The target was the bacterial mRNA interferase YafQ.

Target sequence: MYTLRMQGKFKRDLKLCAKRGYDMSLMWYAAGMLYETGILPPMYLTHRLKGKFSGYYECHITPDWLLIWYISGNEIVFVSTGTHSDLLDR

Starting nanobody, numbered sequentially along the chain: EVQLVESGGGLVQPGRSLTLSCAASGFTFIISRMGWYRQAPGKQRELVAAIQGFMTDYADSVKGRFTISRDNAKNSIYLQMNSLRPEDTALYYCAARDAIRGRDYWGQGTQVTVSS

The two are predicted to dock like this:
């Protein structure tokens, strides 16, 4: 079991996802699984990012809805979420 | 076992305030949707306020008067009810939707009566 932290960017991104009508229950399910076990089922296609975002993890909540986080000690830090286009602002 | 325990209800005069509390256990509180619903005699149960993560939602009839809040350390949510009106009279239920298992849970309710 981990502690969770949400960065300001993530909070803004998630509000945008809600405005777009995304199914927020899918995001909270993924957050819950990370909280309890630190891992997601294989269908989320979790992988480590490279280059500019080395050290971060990415998964697909849906094919076009990404979630990005990193782990610091026993803390999961949510960084950003949204489409690939949304994440280009990083 | 999941438990939701409400408290803080009572009889108050119009224009006064009450704070409801709901202590939760037995599920992943921090990311689950928590909320308050109310049911007046002869009416259907309606959402009053909900909170999940940092996001809140309110019924139009209570916006500006009621505030939902959460204390993660105490696994509790609160409903601050200001400027109470007779039409706020109802049985108030704490409710939760477990984010992981998708199950809904309900407390037994706490009565709020606003009498002119």
């Amino acid at each position: 079991m981990y502690t969770l932290r949400m960065q300001g960017k993530f909070k803004r991104d998630l509000k945008l996802c809600a405005k777009r009508g995304y199914d927020m229950s899918l995001m909270w399910y993924a957050a819950g699984m990370l909280y309890e076990t630190g891992i997601l089922p294989p269908m989320y296609l979790t992988h480590r990012l490279k280059g500019k975002f080395s050290g971060y993890y990415e998964c697909h909540i849906t094919p076009d809805w990404l979630l990005i986080w990193y782990i610091s000690g026993n803390e999961i830090v949510f960084v950003s979420t949204g489409t690939h286009s949304d994440l280009l602002d990083r | 076992e999941v438990q939701l325990v409400e408290s803080g209800g009572g009889l108050v005069q119009p224009g006064r305030s009450l704070t409801l509390s709901c202590a939760a256990s037995g599920f992943t509180f921090i990311i689950s949707r928590m909320g308050w619903y109310r049911q007046a005699p002869g009416k259907q149960r309606e959402l009053v306020a909900a909170i999940q993560g940092f996001m809140t939602d309110y019924a139009d009839s209570v916006k500006g008067r009621f505030t939902i809040s959460r204390d993660n350390a105490k696994n509790s949510i609160y409903l601050q009810m200001n400027s109470l009106r007779p039409e706020d009279t109802a049985l108030y239920y704490c409710a939760a939707r477990d984010a992981i298992r998708g199950r809904d849970y309900w407390g037994q309710g706490t009565q709020v009566t606003v009498s002119s």

All structures and binding effects described here were computed, not measured.

## Variant 1: I100W

The predicted grip on the target loosened sharply with I100W. In the binder's CDR3, Ile100 had rested against target Gly32 and Glu36, but with tryptophan no reliable complex emerged. The rigid indole was probably too bulky to lie against this helix.

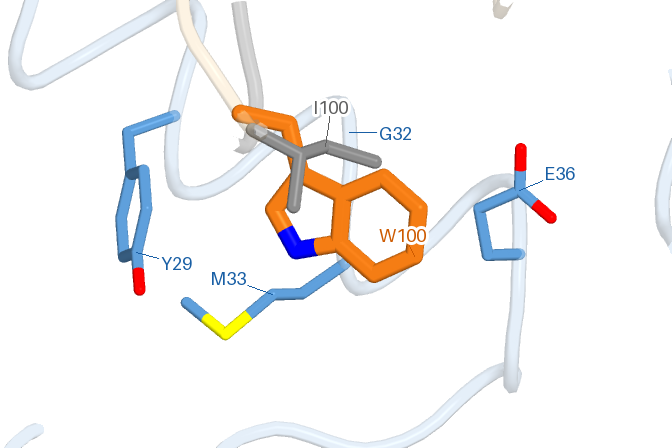
I100W near target Tyr29, Gly32, Met33 and Glu36, with the old side chain gray, the new one orange and target residues blue. Throughout, dashed lines are the polar contacts of just the one model drawn; only those that persist from model to model count as bonds in the text.

## Variant 2: Q52I

Q52I appeared to impair modelled binding severely. Gln52, in the binder's CDR2, had lain against target Trp28, and the variant could not be placed with confidence. Isoleucine branches near the backbone and lacks an amide, so it may have offered the wrong shape or polarity beside the ring.

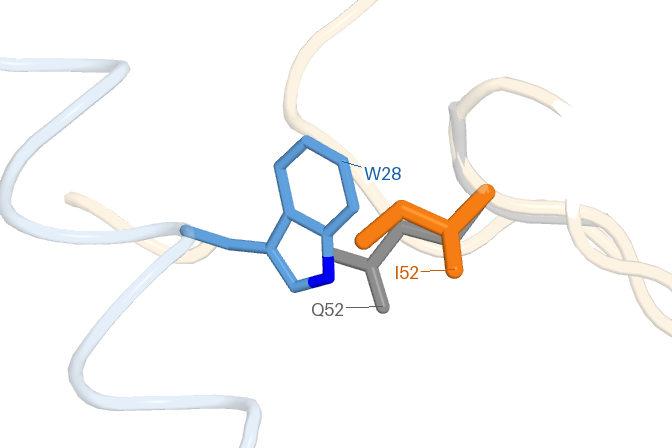
Q52I laid onto the earlier design's pose, beside target Trp28.

## Variant 3: A99Y

When A99Y was introduced into the starting design, predicted binding was greatly weakened. The binder's CDR3 Ala99 had met target Trp28 with just a methyl group. The variant had no dependable pose, suggesting that a phenol ring did not fit in that space.

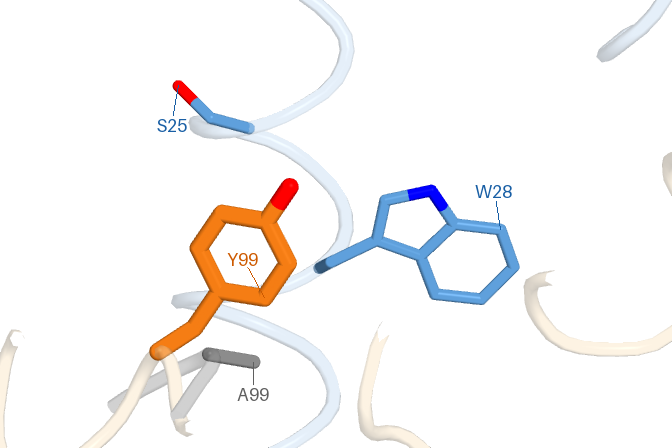
A99Y with target Ser25 and Trp28.

## Variant 4: I31Q

Computed affinity after I31Q stood far below that of the starting design. Ile31, in the binder's CDR1, had covered target Trp28 and Gly32, whereas glutamine left the binding mode uncertain. Burying a longer, polar side chain on this largely nonpolar patch was probably costly.

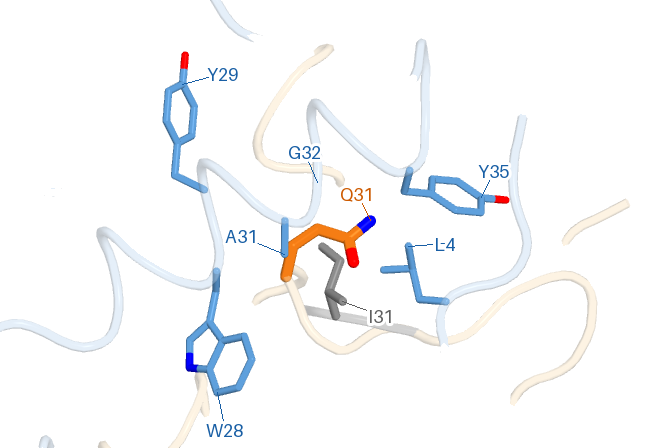
I31Q among target Leu4, Trp28, Tyr29, Ala31, Gly32 and Tyr35.

## Variant 5: F54P

By the model's reckoning, the F54P variant bound about as well as the starting design. The binder's CDR2 Phe54 had touched target Met6, Lys11, Leu14 and Lys15. Proline kept only Lys11 and Leu14, while binder Met55 gained contact with target Trp28, perhaps offsetting the loss. The substitution was not kept.

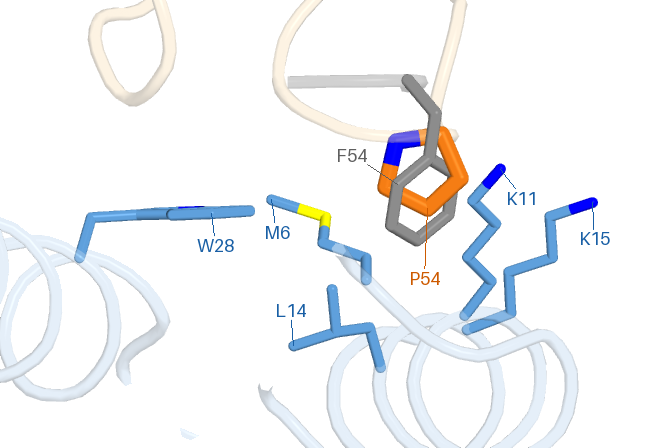
F54P with target Met6, Lys11, Leu14, Lys15 and Trp28.

## Variant 6: F54W

The F54W variant's modelled grip was far looser than the starting design's. Binder Phe54 had fitted among target Met6, Lys11, Leu14 and Lys15, but tryptophan gave no convincing arrangement. Aromatic character alone was evidently insufficient, and the larger ring may have overfilled the site.

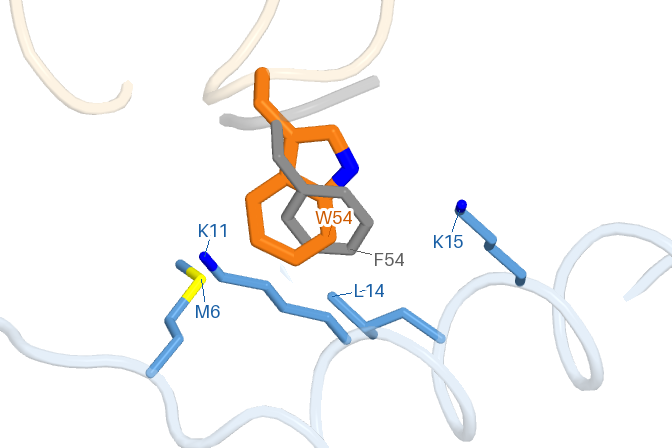
F54W with target Met6, Lys11, Leu14 and Lys15.

## Variant 7: G53I

G53I appeared to do great harm to predicted binding. Gly53, in the binder's CDR2, had only grazed target Trp28, yet replacing it left no trustworthy complex. The loop may have needed a backbone conformation peculiar to glycine, or lacked room for a branched side chain.

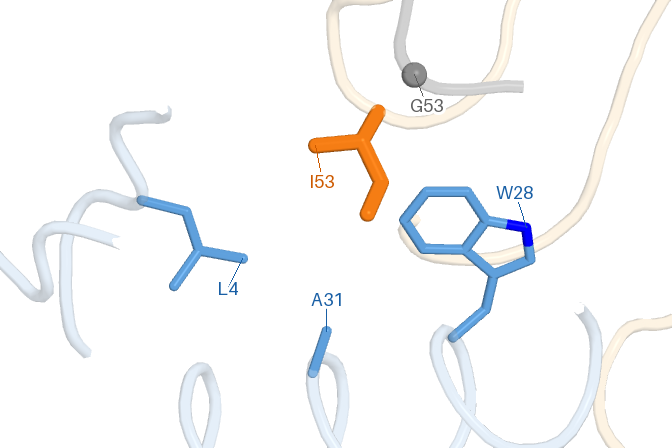
G53I near target Leu4, Trp28 and Ala31.

## Variant 8: I100M

When I100M was introduced, predicted binding improved. Binder Ile100 had contacted target Gly32 and Glu36; methionine kept Gly32 and exchanged Glu36 for Tyr29. A flexible, unbranched chain plausibly followed the helix better, and its sulfur-containing end suits an aromatic neighbour. Binder Ala99 lost its packing against target Trp28, but the variant still became the best design so far.

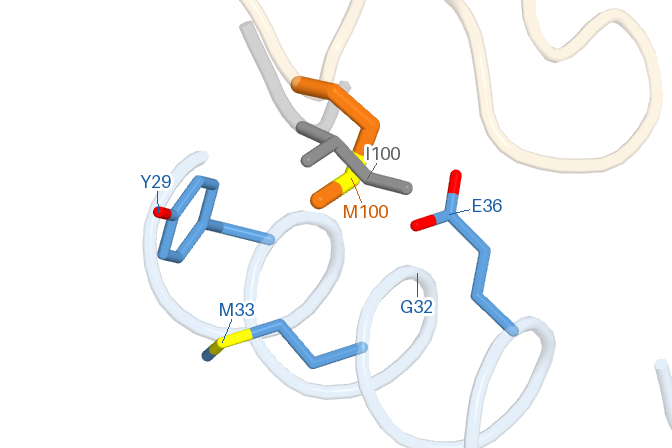
I100M with target Tyr29, Gly32, Met33 and Glu36.

## Variant 9: I31L

Expected affinity after I31L fell far below that of the best design so far. Binder Ile31 had sat against target Trp28 and Gly32, and the leucine variant found no reliable placement. Because leucine is similar in size and hydrophobicity, shape was the likely cause: its branch lies farther from the backbone, where it could crowd the target helix.

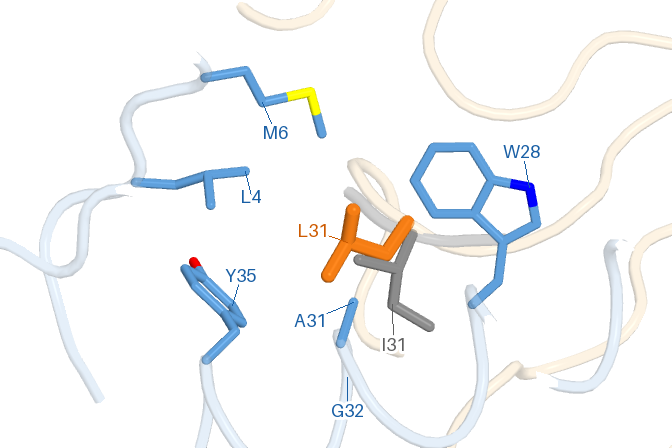
I31L among target Leu4, Met6, Trp28, Ala31, Gly32 and Tyr35.

## Variant 10: M55F

The model rated the M55F variant a stronger binder than the best design so far. In the binder's CDR2, Met55 had reached target Leu14 and Lys15. Phenylalanine retained these and added Ala18, Met24 and Trp28. Its broad ring apparently filled a hydrophobic patch between the target's helices that methionine had only partly covered. M55F was carried forward with I100M.

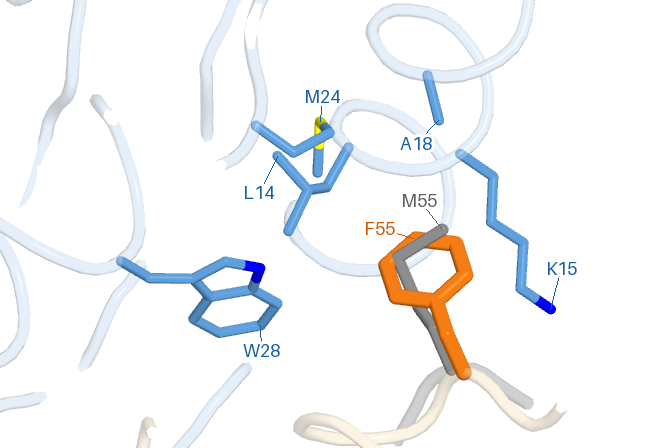
M55F with target Leu14, Lys15, Ala18, Met24 and Trp28.

## Variant 11: F54V

With F54V, the computed grip loosened greatly relative to the best design so far. Valine preserved the binder's contacts with target Lys11, Leu14 and Lys15 but no longer reached Met6.

The changes spread across the interface. Binder Ile30 switched from target Tyr35 to Met6, and binder Ile31 from target Gly32 to Ala31. Target Glu36 lost its hydrogen bond to binder Thr28 and gained a salt bridge to binder Arg101. Losing Met6 at position 54 was an incomplete explanation, since proline had done so harmlessly in the starting design. The disturbance of CDR1 may have mattered more.

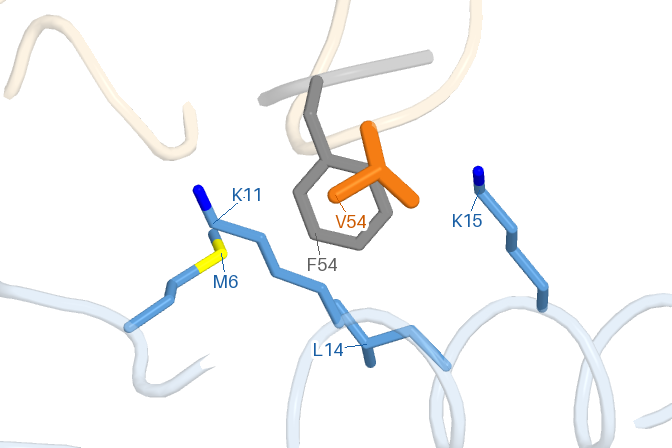
F54V with target Met6, Lys11, Leu14 and Lys15.

## Variant 12: F54S

F54S appeared to impair predicted binding heavily, and the complex could not be modelled with confidence. A small, polar serine probably could not replace binder Phe54 against target Leu14 and the hydrocarbon stem of Lys11, contacts that proline's nonpolar ring had maintained.

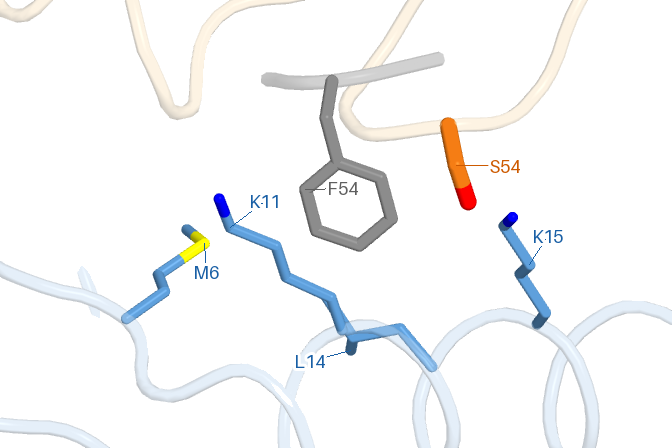
F54S with target Met6, Lys11, Leu14 and Lys15.

## Variant 13: A99G

When A99G entered the best design so far, modelled binding became much weaker. Binder Ala99 had only brushed target Trp28 and Tyr29. Glycine kept a faint touch on Tyr29, and binder Arg101 gained a salt bridge to target Glu36. These contacts did not explain so large a loss, although glycine may have made CDR3 too flexible.

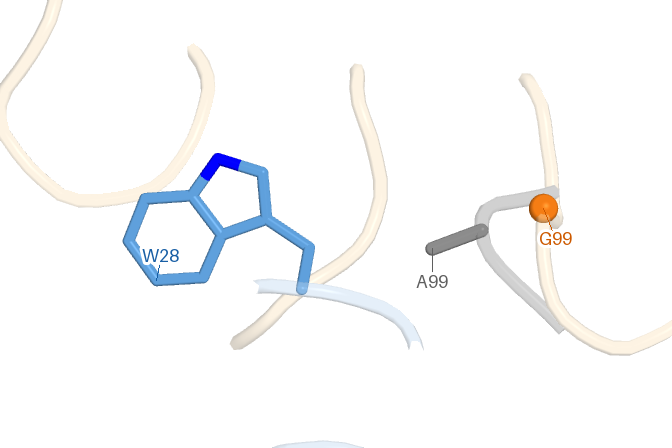
A99G beside target Trp28.

## Variant 14: Q52Y

Predicted affinity after Q52Y stood far below that of the best design so far. The contact between binder Gln52 and target Trp28 gave way to an uncertain pose. Tyrosine can stack on tryptophan, but there may have been no room for that geometry here.

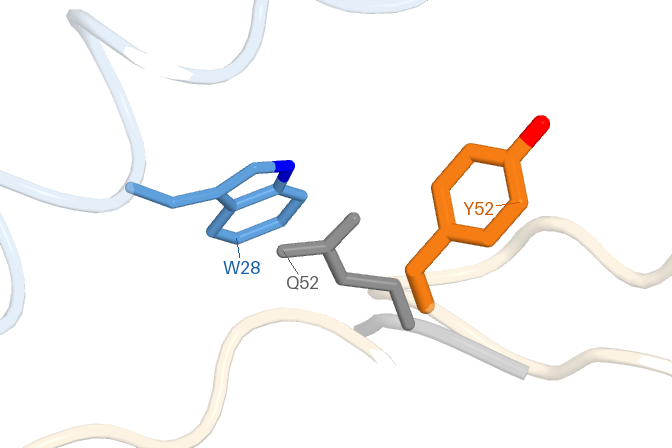
Q52Y laid onto the earlier design's pose, beside target Trp28.

## Variant 15: I31V

By the model's reckoning, the I31V variant bound more strongly than the best design so far. Binder Ile31 had leaned on target Trp28 and Gly32, while valine settled against Ala31 and Gly32. Valine keeps isoleucine's branching next to the backbone but is a carbon smaller, which probably allowed a snugger fit over these small helix residues. I31V was kept alongside M55F and I100M.

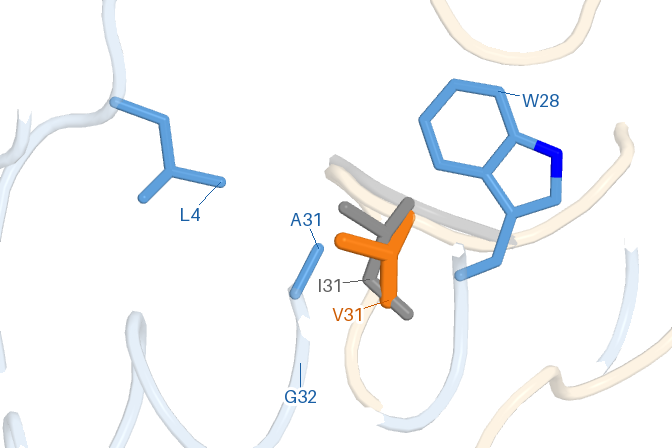
I31V with target Leu4, Trp28, Ala31 and Gly32.

## Variant 16: M100L

The predicted grip of the M100L variant was looser than that of the best design so far. Binder Met100 by now lay along target Tyr29, Gly32 and Met33. Leucine kept them all and added Glu36, so no lost contact accounted for the decline. Like isoleucine, it brought a branched hydrocarbon beside that acidic residue and may have conformed less well to the helix. Methionine stayed.

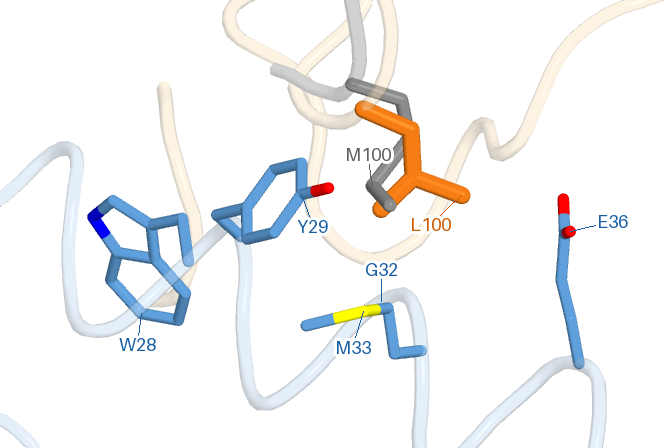
M100L with target Trp28, Tyr29, Gly32, Met33 and Glu36.

## Variant 17: Q52M

Q52M appeared to weaken computed binding drastically. Where binder Gln52 had rested on target Trp28, methionine yielded no credible complex despite its similar length and flexibility. Together with the isoleucine and tyrosine results, this suggested that the amide itself mattered, though the packing contact alone did not show why.

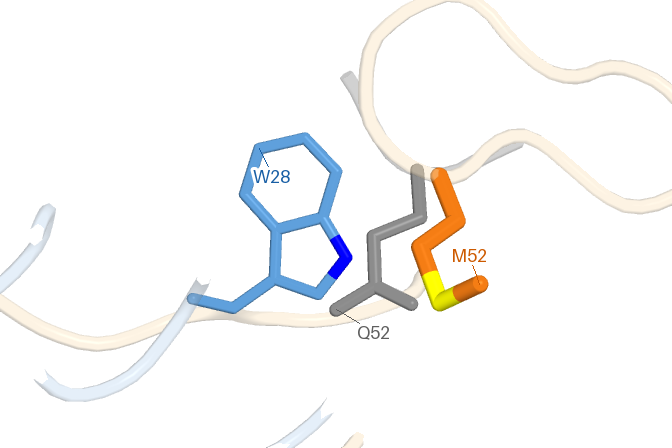
Q52M laid onto the earlier design's pose, beside target Trp28.

## Final design

The best design overall combined I31V, M55F and I100M. It was predicted to bind far better than the starting nanobody, with a confidently modelled interface.

Final sequence: EVQLVESGGGLVQPGRSLTLSCAASGFTFIVSRMGWYRQAPGKQRELVAAIQGFFTDYADSVKGRFTISRDNAKNSIYLQMNSLRPEDTALYYCAARDAMRGRDYWGQGTQVTVSS

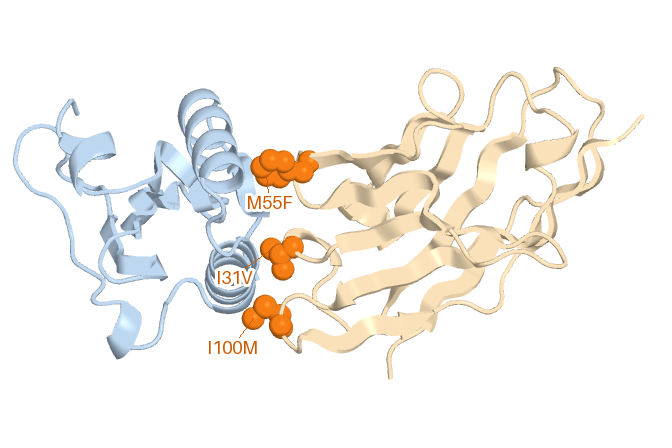
The whole final complex, with the target pale blue, the binder pale orange and the side chains from I31V, M55F and I100M as orange spheres.

## What the predictions favored

On YafQ's mostly helical face, the predictions favored closely fitted nonpolar side chains. These were a compact valine at binder position 31 against target Ala31 and Gly32, phenylalanine at 55 spanning target Leu14, Lys15, Ala18, Met24 and Trp28, and flexible methionine at 100 along target Tyr29, Gly32 and Met33.

They also favored retaining binder Gln52 against target Trp28, and binder Phe54 among target Met6, Lys11, Leu14 and Lys15. Of the replacements for Phe54, only proline, tried in the starting design, did about as well. Binder Thr28 and Ile30, which were never varied, completed the interface at target Tyr35, with Thr28 hydrogen-bonded to target Glu36 and Ile30 reaching target Leu4.

The predictions disfavored tryptophan at binder positions 54 and 100, valine or serine at 54, leucine or glutamine at 31, branched side chains at 100, and every tested replacement of Gln52. Binder Gly53 and Ala99 were best left alone, even though they made little contact with the target.